The surface covered by this binder lay mainly on helices near the C-terminus of a bacterial KilA-N DNA-binding domain, where hydrophobic side chains were bordered by polar and charged ones. The binder was a 67-residue miniprotein that met it with two helices. All structures and outcomes here were computed, so every statement about binding is a prediction with no measurement behind it.

Target sequence: MGDVVNNPDYFENLKDLIVELRGQRVLLDADVAKIYGVETKRINEAVKNNPDKFPAGYIIDLDKAEWDGLKSKFSTSTKGGKVKLPSAFPEKGLYMLATILKSPQAVQATLAIIETFSKS

Starting binder: NEEEEEEKEEEKKYLERIKRSIEDMIELQEEMLKKEKDKEQREFIKKLLKALRESLKRVEKELKKLQ

Predicted complex (target, then binder):
Amino acid sequence: MGDVVNNPDYFENLKDLIVELRGQRVLLDADVAKIYGVETKRINEAVKNNPDKFPAGYIIDLDKAEWDGLKSKFSTSTKGGKVKLPSAFPEKGLYMLATILKSPQAVQATLAIIETFSKS
Amino acid sequence: NEEEEEEKEEEKKYLERIKRSIEDMIELQEEMLKKEKDKEQREFIKKLLKALRESLKRVEKELKKLQ
């Protein structure tokens, strides 16, 4: 992740990362990691270490069919081995992650998420 | 003129959604601050709240212009 300028427009590609799952607009864990400037494993650890902070509506664990449907958008492929299915975060889960991670980018990322998810 | 009125109404709806999201985030951060005892974490939450409150003020000013 490069330097984040304190400019709301820095995240203008954020809208391209939003996907719809189960009627909700969400971001996948790997994309959230990029937005907050952390490794994906820190996202996973944050959830595992704070289960009481991610009740229903804060996180979606994708099933295989959902993930298979999304893979064409990311130009990634899964070889015939076992691959961990990603998690995805609706808006409130993203807010919770910002607080838990304490990343330097959290304030600007939170504002960008609010602005982008508010667009129809 | 019809196009201008539609743009104003869409901008108003967009700002109202932003306002609600900021208010929801503020409420969440305030609840977390009540429970947080770690000094470093508390200072982070306060910094985030300050930024959110400043953003809320700006959104409210923009909404008044459209009312």
């Amino acid at each position: 992740m490069g330097d984040v300028v304190n400019n709301p427009d820095y995240f203008e590609n954020l809208k391209d990362l939003i996907v719809e799952l189960r009627g909700q607009r969400v971001l996948l864990d790997a994309d959230v990691a990029k937005i907050y400037g952390v490794e994906t494993k820190r996202i996973n650890e944050a959830v595992k270490n704070n289960p009481d902070k991610f009740p229903a509506g804060y996180i979606i664990d994708l099933d295989k069919a959902e993930w298979d449907g999304l893979k064409s958008k990311f130009s990634t492929s899964t070889k015939g081995g076992k691959v961990k299915l990603p998690s995805a975060f609706p808006e409130k889960g993203l807010y919770m992650l910002a607080t838990i991670l304490k990343s330097p980018q959290a304030v600007q990322a939170t504002l960008a998420i609010i602005e982008t998810f508010s667009k129809s | 003129n019809e196009e201008e009125e539609e743009e104003k109404e869409e901008e108003k709806k967009y700002l109202e959604r932003i306002k609600r999201s900021i208010e929801d985030m503020i409420e969440l951060q305030e609840e977390m601050l009540k429970k947080e005892k770690d000094k470093e974490q508390r200072e982070f939450i306060k910094k985030l709240l300050k930024a959110l409150r400043e953003s809320l003020k700006r959104v409210e000013k923009e909404l008044k212009k459209l009312q």

The binder's first helix ran from target Lys119 and Ser118 past Ile114 to Tyr95, Met96 and Thr99. Its second helix covered target Thr99, Lys102, Ala106 and Val107. Each step mutated the current lead, initially this starting design, and was compared with it.

Consider first L48V, in the second helix, where binder Leu48 rested against target Val107. Predicted affinity fell sharply, and the mutation was dropped. The variant could not be placed reliably on the target. Valine is shorter than leucine and less suited to a helix, so it may have lost reach and weakened its own support.

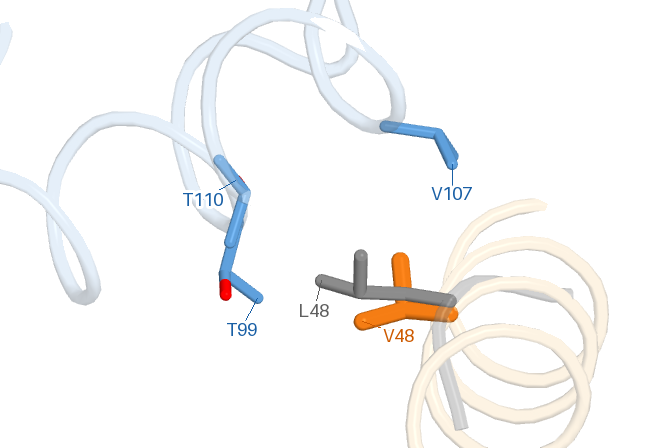
L48V laid onto the earlier design's pose near target Thr99, Val107 and Thr110, with the old side chain gray, the new one orange and target residues blue. The close-ups each come from a single predicted structure, whose polar contacts are dashed; the text follows the consensus of the predictions, so the two can differ.

The next step, M25V, replaced a methionine in the first helix that lay against target Tyr95 and Thr110. Its predicted effect was to weaken binding greatly, and methionine stayed. Again no dependable arrangement of the complex emerged. A short, branched side chain probably could not fill the space that flexible methionine had occupied.

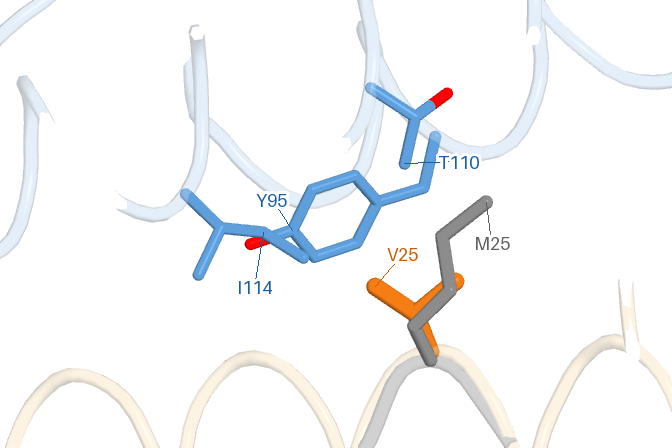
M25V laid onto the earlier design's pose, with target Tyr95, Thr110 and Ile114.

S21R altered a first-helix serine that hydrogen-bonded to target Glu91 and touched Ile114. Predicted affinity afterward stood far above that of the starting design, and the variant became the current lead. Arg21 formed a salt bridge with target Glu91, lay against Ile114 and Phe117, and hydrogen-bonded to Ser118 and the backbone of Phe117. Arginine pairs a long hydrocarbon stem with a charged, hydrogen-donating tip, which suited this mixed patch. These gains apparently outweighed the nearby positive charge of target Arg25 and a lost contact between binder Ile18 and target Ile114.

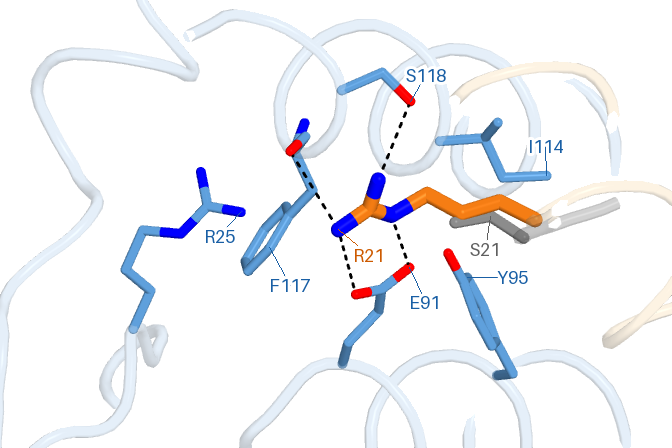
S21R with target Arg25, Glu91, Ile114, Phe117 and Ser118.

Y14F removed the hydroxyl from binder Tyr14, which lay against target Ser118 and Lys119. The variant's predicted affinity decreased, and it was set aside. Phenylalanine kept the same neighbors, so the contacts did not explain the loss. Tyr14 had hydrogen-bonded to the backbone of target Glu115 in the starting design, but that bond was not evident in the current lead.

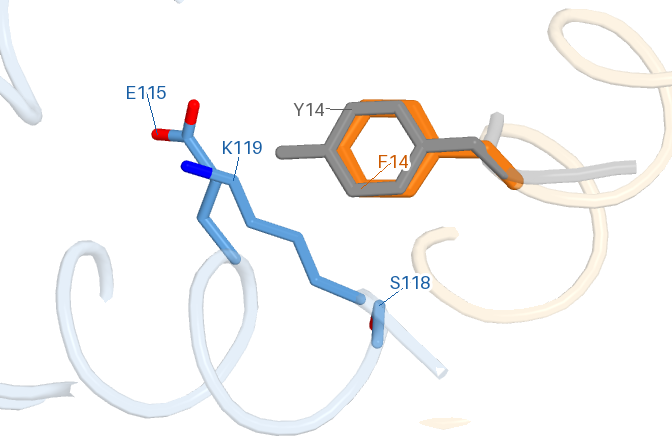
Y14F with target Glu115, Ser118 and Lys119.

Consider next M25R, at the methionine beside target Tyr95 and Thr110. Relative to the current lead, modelled affinity was lowered, and the mutation was not kept. The arginine still touched both residues and added hydrogen bonds to Thr110 and the Tyr95 backbone. Those bonds may not have repaid the cost of taking a charge out of water. With the valine result, this suggested a need for both length and nonpolar character.

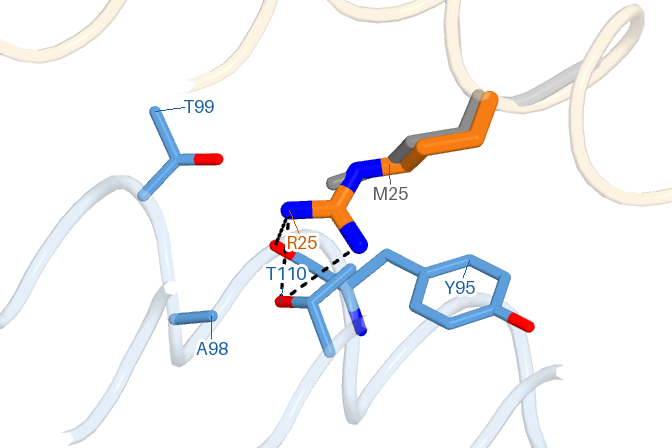
M25R with target Tyr95, Ala98, Thr99 and Thr110.

R21L exchanged the arginine that bridged to target Glu91 and bonded to Phe117 and Ser118 for leucine. What this did to predicted binding was weaken it severely, so Arg21 remained. The model settled on no trustworthy binding position. Leucine offers neither a charge nor side-chain hydrogen bonds, and hydrophobic contact alone seemed insufficient here.

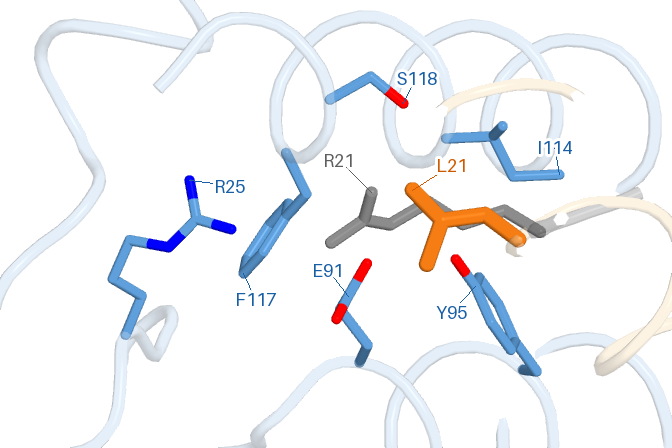
R21L with target Glu91, Ile114, Phe117 and Ser118.

Y14E put an acid in place of the ring lying on target Ser118 and Lys119. Computed affinity then stood far below that of the current lead, which was retained. Glu14 touched Lys119 but made no salt bridge and lost Ser118, while binder Leu28 and Met32 lost contact with target Met96 and Lys53, respectively. Losing the ring and bringing a negative charge near target Glu115 may both have contributed.

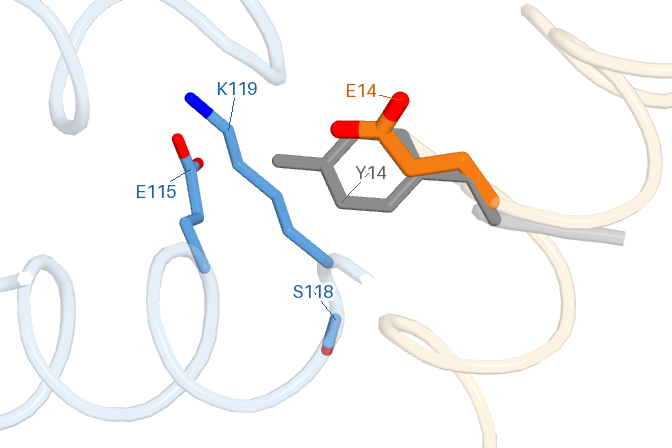
Y14E with target Glu115, Ser118 and Lys119.

R58K changed a second-helix arginine that had no consistent contact with the target. The variant's predicted affinity was essentially maintained, and the current lead was unchanged. Lysine likewise stayed clear of the target, as was reasonable for a swap of like charges outside the interface.

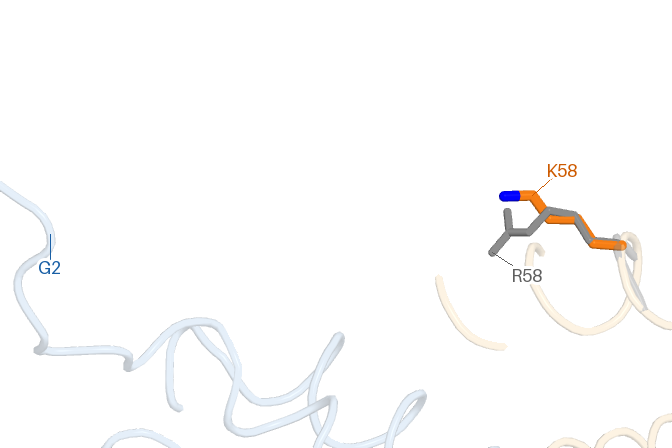
R58K with target Gly2.

Now take L28M, at a first-helix leucine that sat against target Tyr95 and Met96. Predicted affinity was raised, and this variant became the current lead. Met28 kept both partners. Elsewhere, binder Phe44 gained contact with target Val107, and binder Met32 lost target Lys53. The unbranched side chain may have fitted more comfortably, although the contacts alone gave no clear reason.

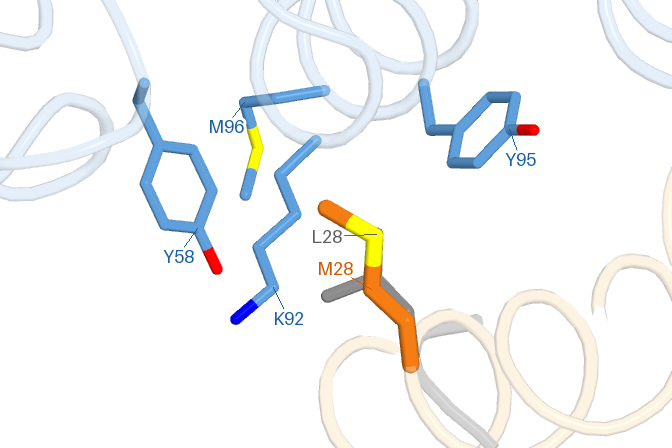
L28M with target Tyr58, Lys92, Tyr95 and Met96.

The following step combined Y14W and Q41M. In the current lead, binder Tyr14 touched target Ser118 and Lys119 and hydrogen-bonded to the Glu115 backbone, while Gln41, in the second helix, hydrogen-bonded to target Lys102 and the Thr99 backbone. Together the mutations were predicted to weaken binding, and neither was kept. Trp14 preserved the tyrosine's interactions and reached target Met1, whereas Met41 touched Thr99 and Lys102 without hydrogen bonds. Losing those bonds was a plausible cost, but the two effects could not be separated.

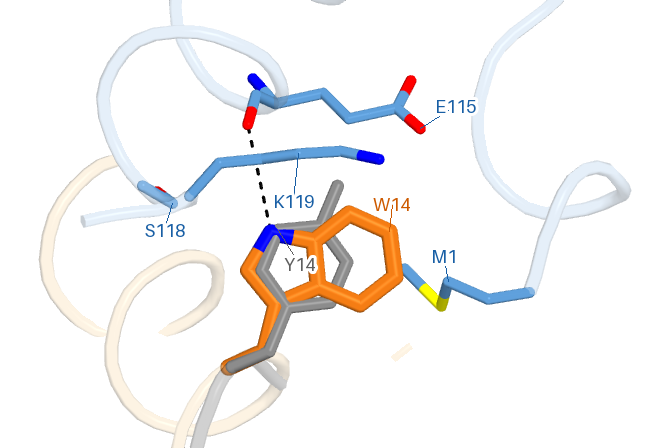
Y14W with target Met1, Glu115, Ser118 and Lys119.

R21S and M28V also came together, replacing the arginine paired with target Glu91 and the methionine on target Tyr95 and Met96. Predicted affinity stood far below that of the current lead, and both were discarded. No credible complex was obtained. The earlier comparison of serine and arginine at position 21 suggested that this reversal was costly, leaving valine's share unknown.

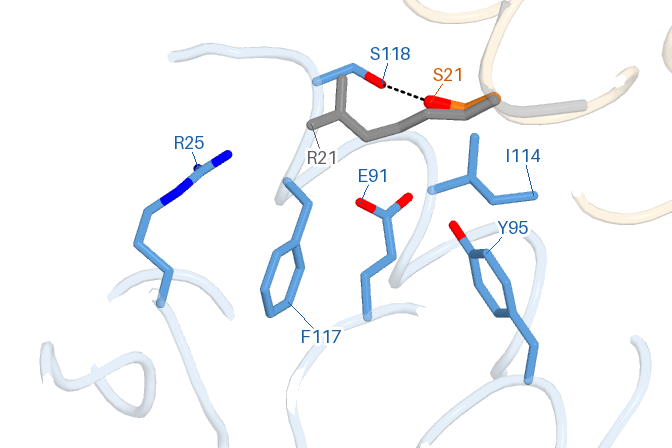
R21S with target Glu91, Ile114, Phe117 and Ser118.

Another step paired F44H with R58K. Binder Phe44, in the second helix, lay against target Thr99, Lys102, Ala106 and Val107, while Arg58 had no regular partner on the target. The variant's predicted affinity increased, and both mutations passed into the current lead. His44 kept Thr99 and Lys102, gave up the other contacts and hydrogen-bonded to the backbone of target Ala98. Binder Met28, Met32 and Leu48 gained target Tyr58, Lys53 and Ala106, respectively, although Tyr14 lost its bond to target Glu115 and Gln41 its bond to target Lys102. Lys58 stayed out of contact, and R58K alone had made little difference in an earlier lead. Histidine was therefore the likelier cause, perhaps because its smaller, polar ring could satisfy a backbone group.

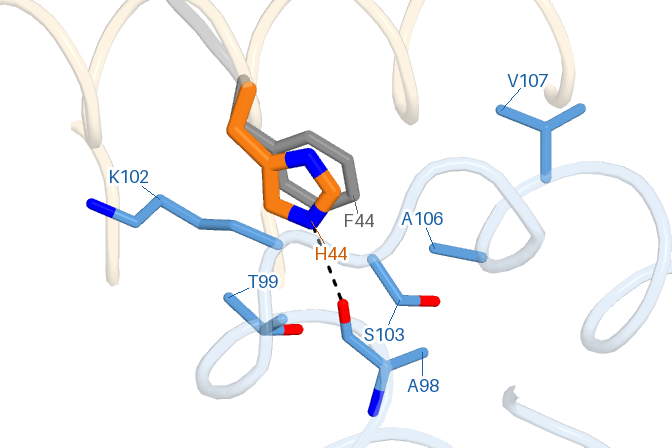
F44H with target Ala98, Thr99, Lys102, Ala106 and Val107.

Consider L15Y, at a first-helix leucine with no lasting target contact. Predicted affinity was neither appreciably raised nor lowered, and leucine was retained. Tyrosine found no steady partner either, so its larger ring apparently had little to add.

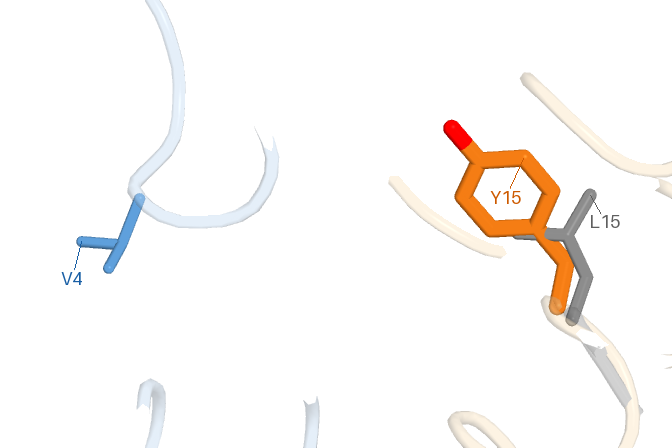
L15Y with target Val4.

L48Y enlarged the binder leucine that now rested on target Thr99, Ala106 and Val107. The predicted effect was a large loss of binding, and the mutation was dropped. Tyr48 touched target Ala98, Val107 and Thr110 and hydrogen-bonded to Thr110, but binder Met25 lost its contact with that threonine and Arg17 no longer lay against target Ser118. The ring probably crowded a space suited to leucine, where the smaller valine had also fared poorly.

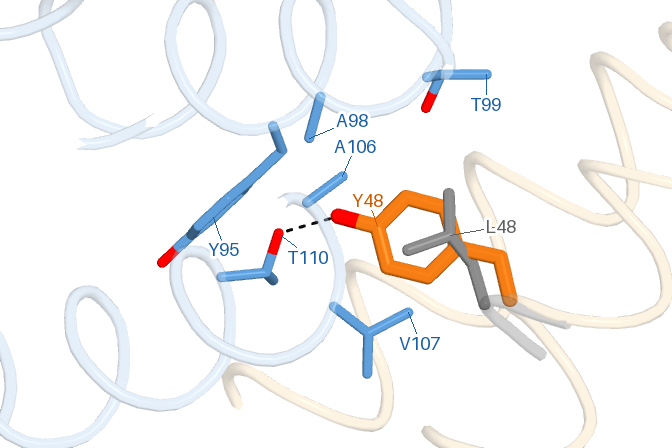
L48Y with target Ala98, Thr99, Ala106, Val107 and Thr110.

L15F placed another ring at binder Leu15, which still lacked a steady target partner. Modelled affinity stood about level with that of the current lead, so the lead was kept. Phe15 reached target Met1, but touching a presumably mobile chain end seemed to be worth little.

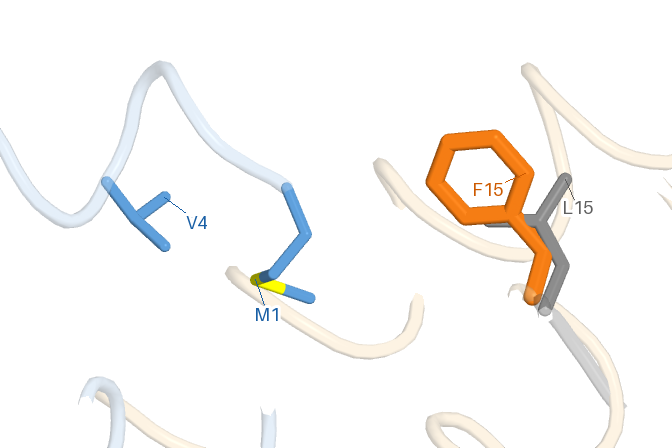
L15F with target Met1 and Val4.

M28F was then made together with L52T. Binder Met28 lay against target Tyr58, Tyr95 and Met96, and Leu52, in the second helix, only grazed target Thr110, Leu111 and Ile114. The variant's predicted affinity decreased steeply, and neither mutation was carried forward. Phe28 traded Tyr58 for Thr99, binder Gln29 lost its hydrogen bond and contact with that threonine, and Thr52 had no steady target contact. The rigid ring may have displaced Gln29, or threonine may have loosened the binder's core. The pair did not show which mattered.

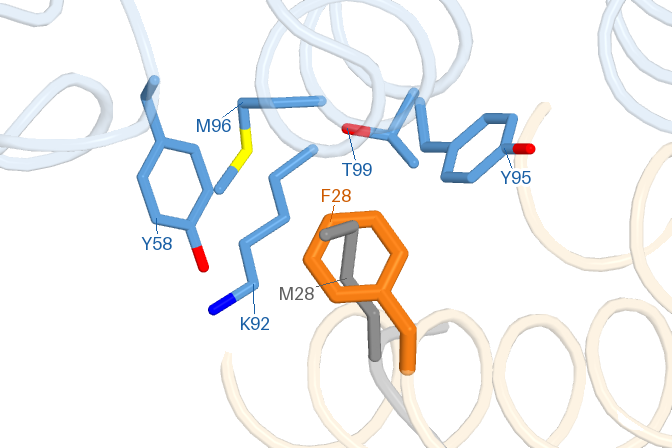
M28F with target Tyr58, Tyr95, Met96 and Thr99.

Consider L52W, at the same leucine that brushed target Thr110, Leu111 and Ile114. Computed affinity was lowered, and leucine stayed. Trp52 pressed against all of these and Val107, but binder Ile22 lost target Ile114, and Gln41 lost its hold on target Thr99 and Lys102. The bulky ring seemed to gain its contacts at the expense of existing ones.

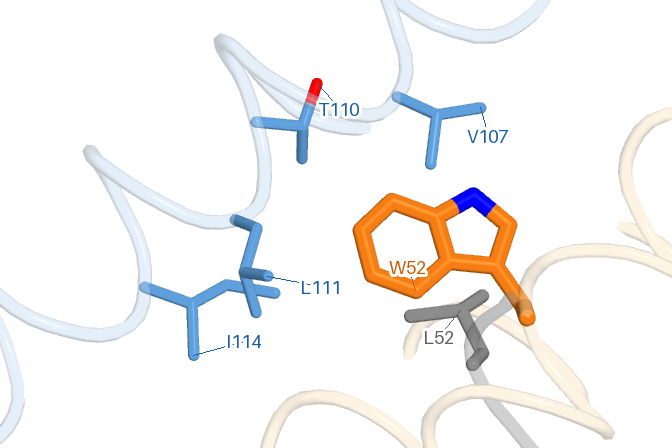
L52W with target Val107, Thr110, Leu111 and Ile114.

Y14S shortened the binder tyrosine on target Ser118 and Lys119. Its predicted effect was to weaken binding, and it was not adopted. Ser14 scarcely reached Ser118, and binder Arg21 now touched that target serine without hydrogen-bonding to it. A hydroxyl without the ring apparently could not replace tyrosine, just as the ring without its hydroxyl had not.

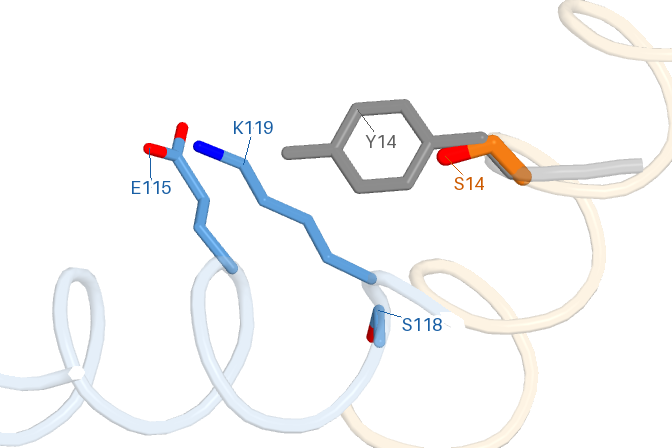
Y14S with target Glu115, Ser118 and Lys119.

The best design overall carried S21R, L28M, F44H and R58K. It was predicted to bind far better than the starting design, and its interface was modelled with confidence.

Final binder: NEEEEEEKEEEKKYLERIKRRIEDMIEMQEEMLKKEKDKEQREHIKKLLKALRESLKKVEKELKKLQ

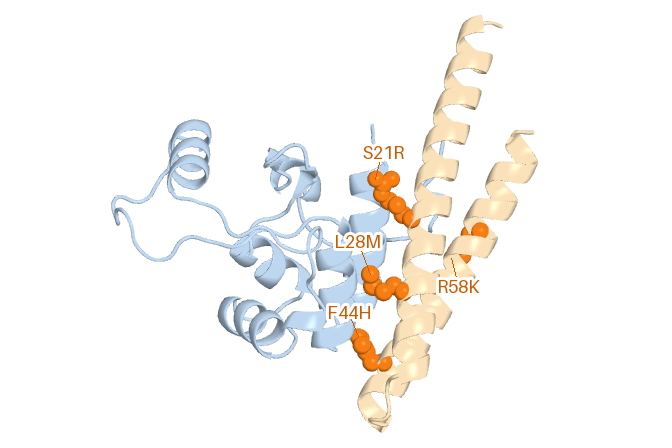
The whole final complex, with the target pale blue, the binder pale orange and side chains that differ from the start as orange spheres.

The predictions favored a nonpolar center with well-placed polar groups around it. The largest gain came from arginine at binder position 21, which reached target Glu91, Phe117 and Ser118. Flexible methionines suited positions 25 and 28 over target Tyr95, and leucine suited position 48 beside target Val107. Tyrosine was preferred at 14, against target Ser118 and Lys119, and probably histidine at 44, bonded to the target Ala98 backbone. Binder Gln29 and Gln41 supplied hydrogen bonds to target Thr99, though neither was tested alone, while positions 15 and 58 tolerated the changes tried.

The predictions argued against serine or leucine at 21, valine or a positive charge at 25, an acid or a small side chain at 14, valine or tyrosine at 48, and tryptophan at 52. Added contacts and hydrogen bonds were not enough in themselves, and the favored side chains appeared to be those that matched the available space as well as its chemistry.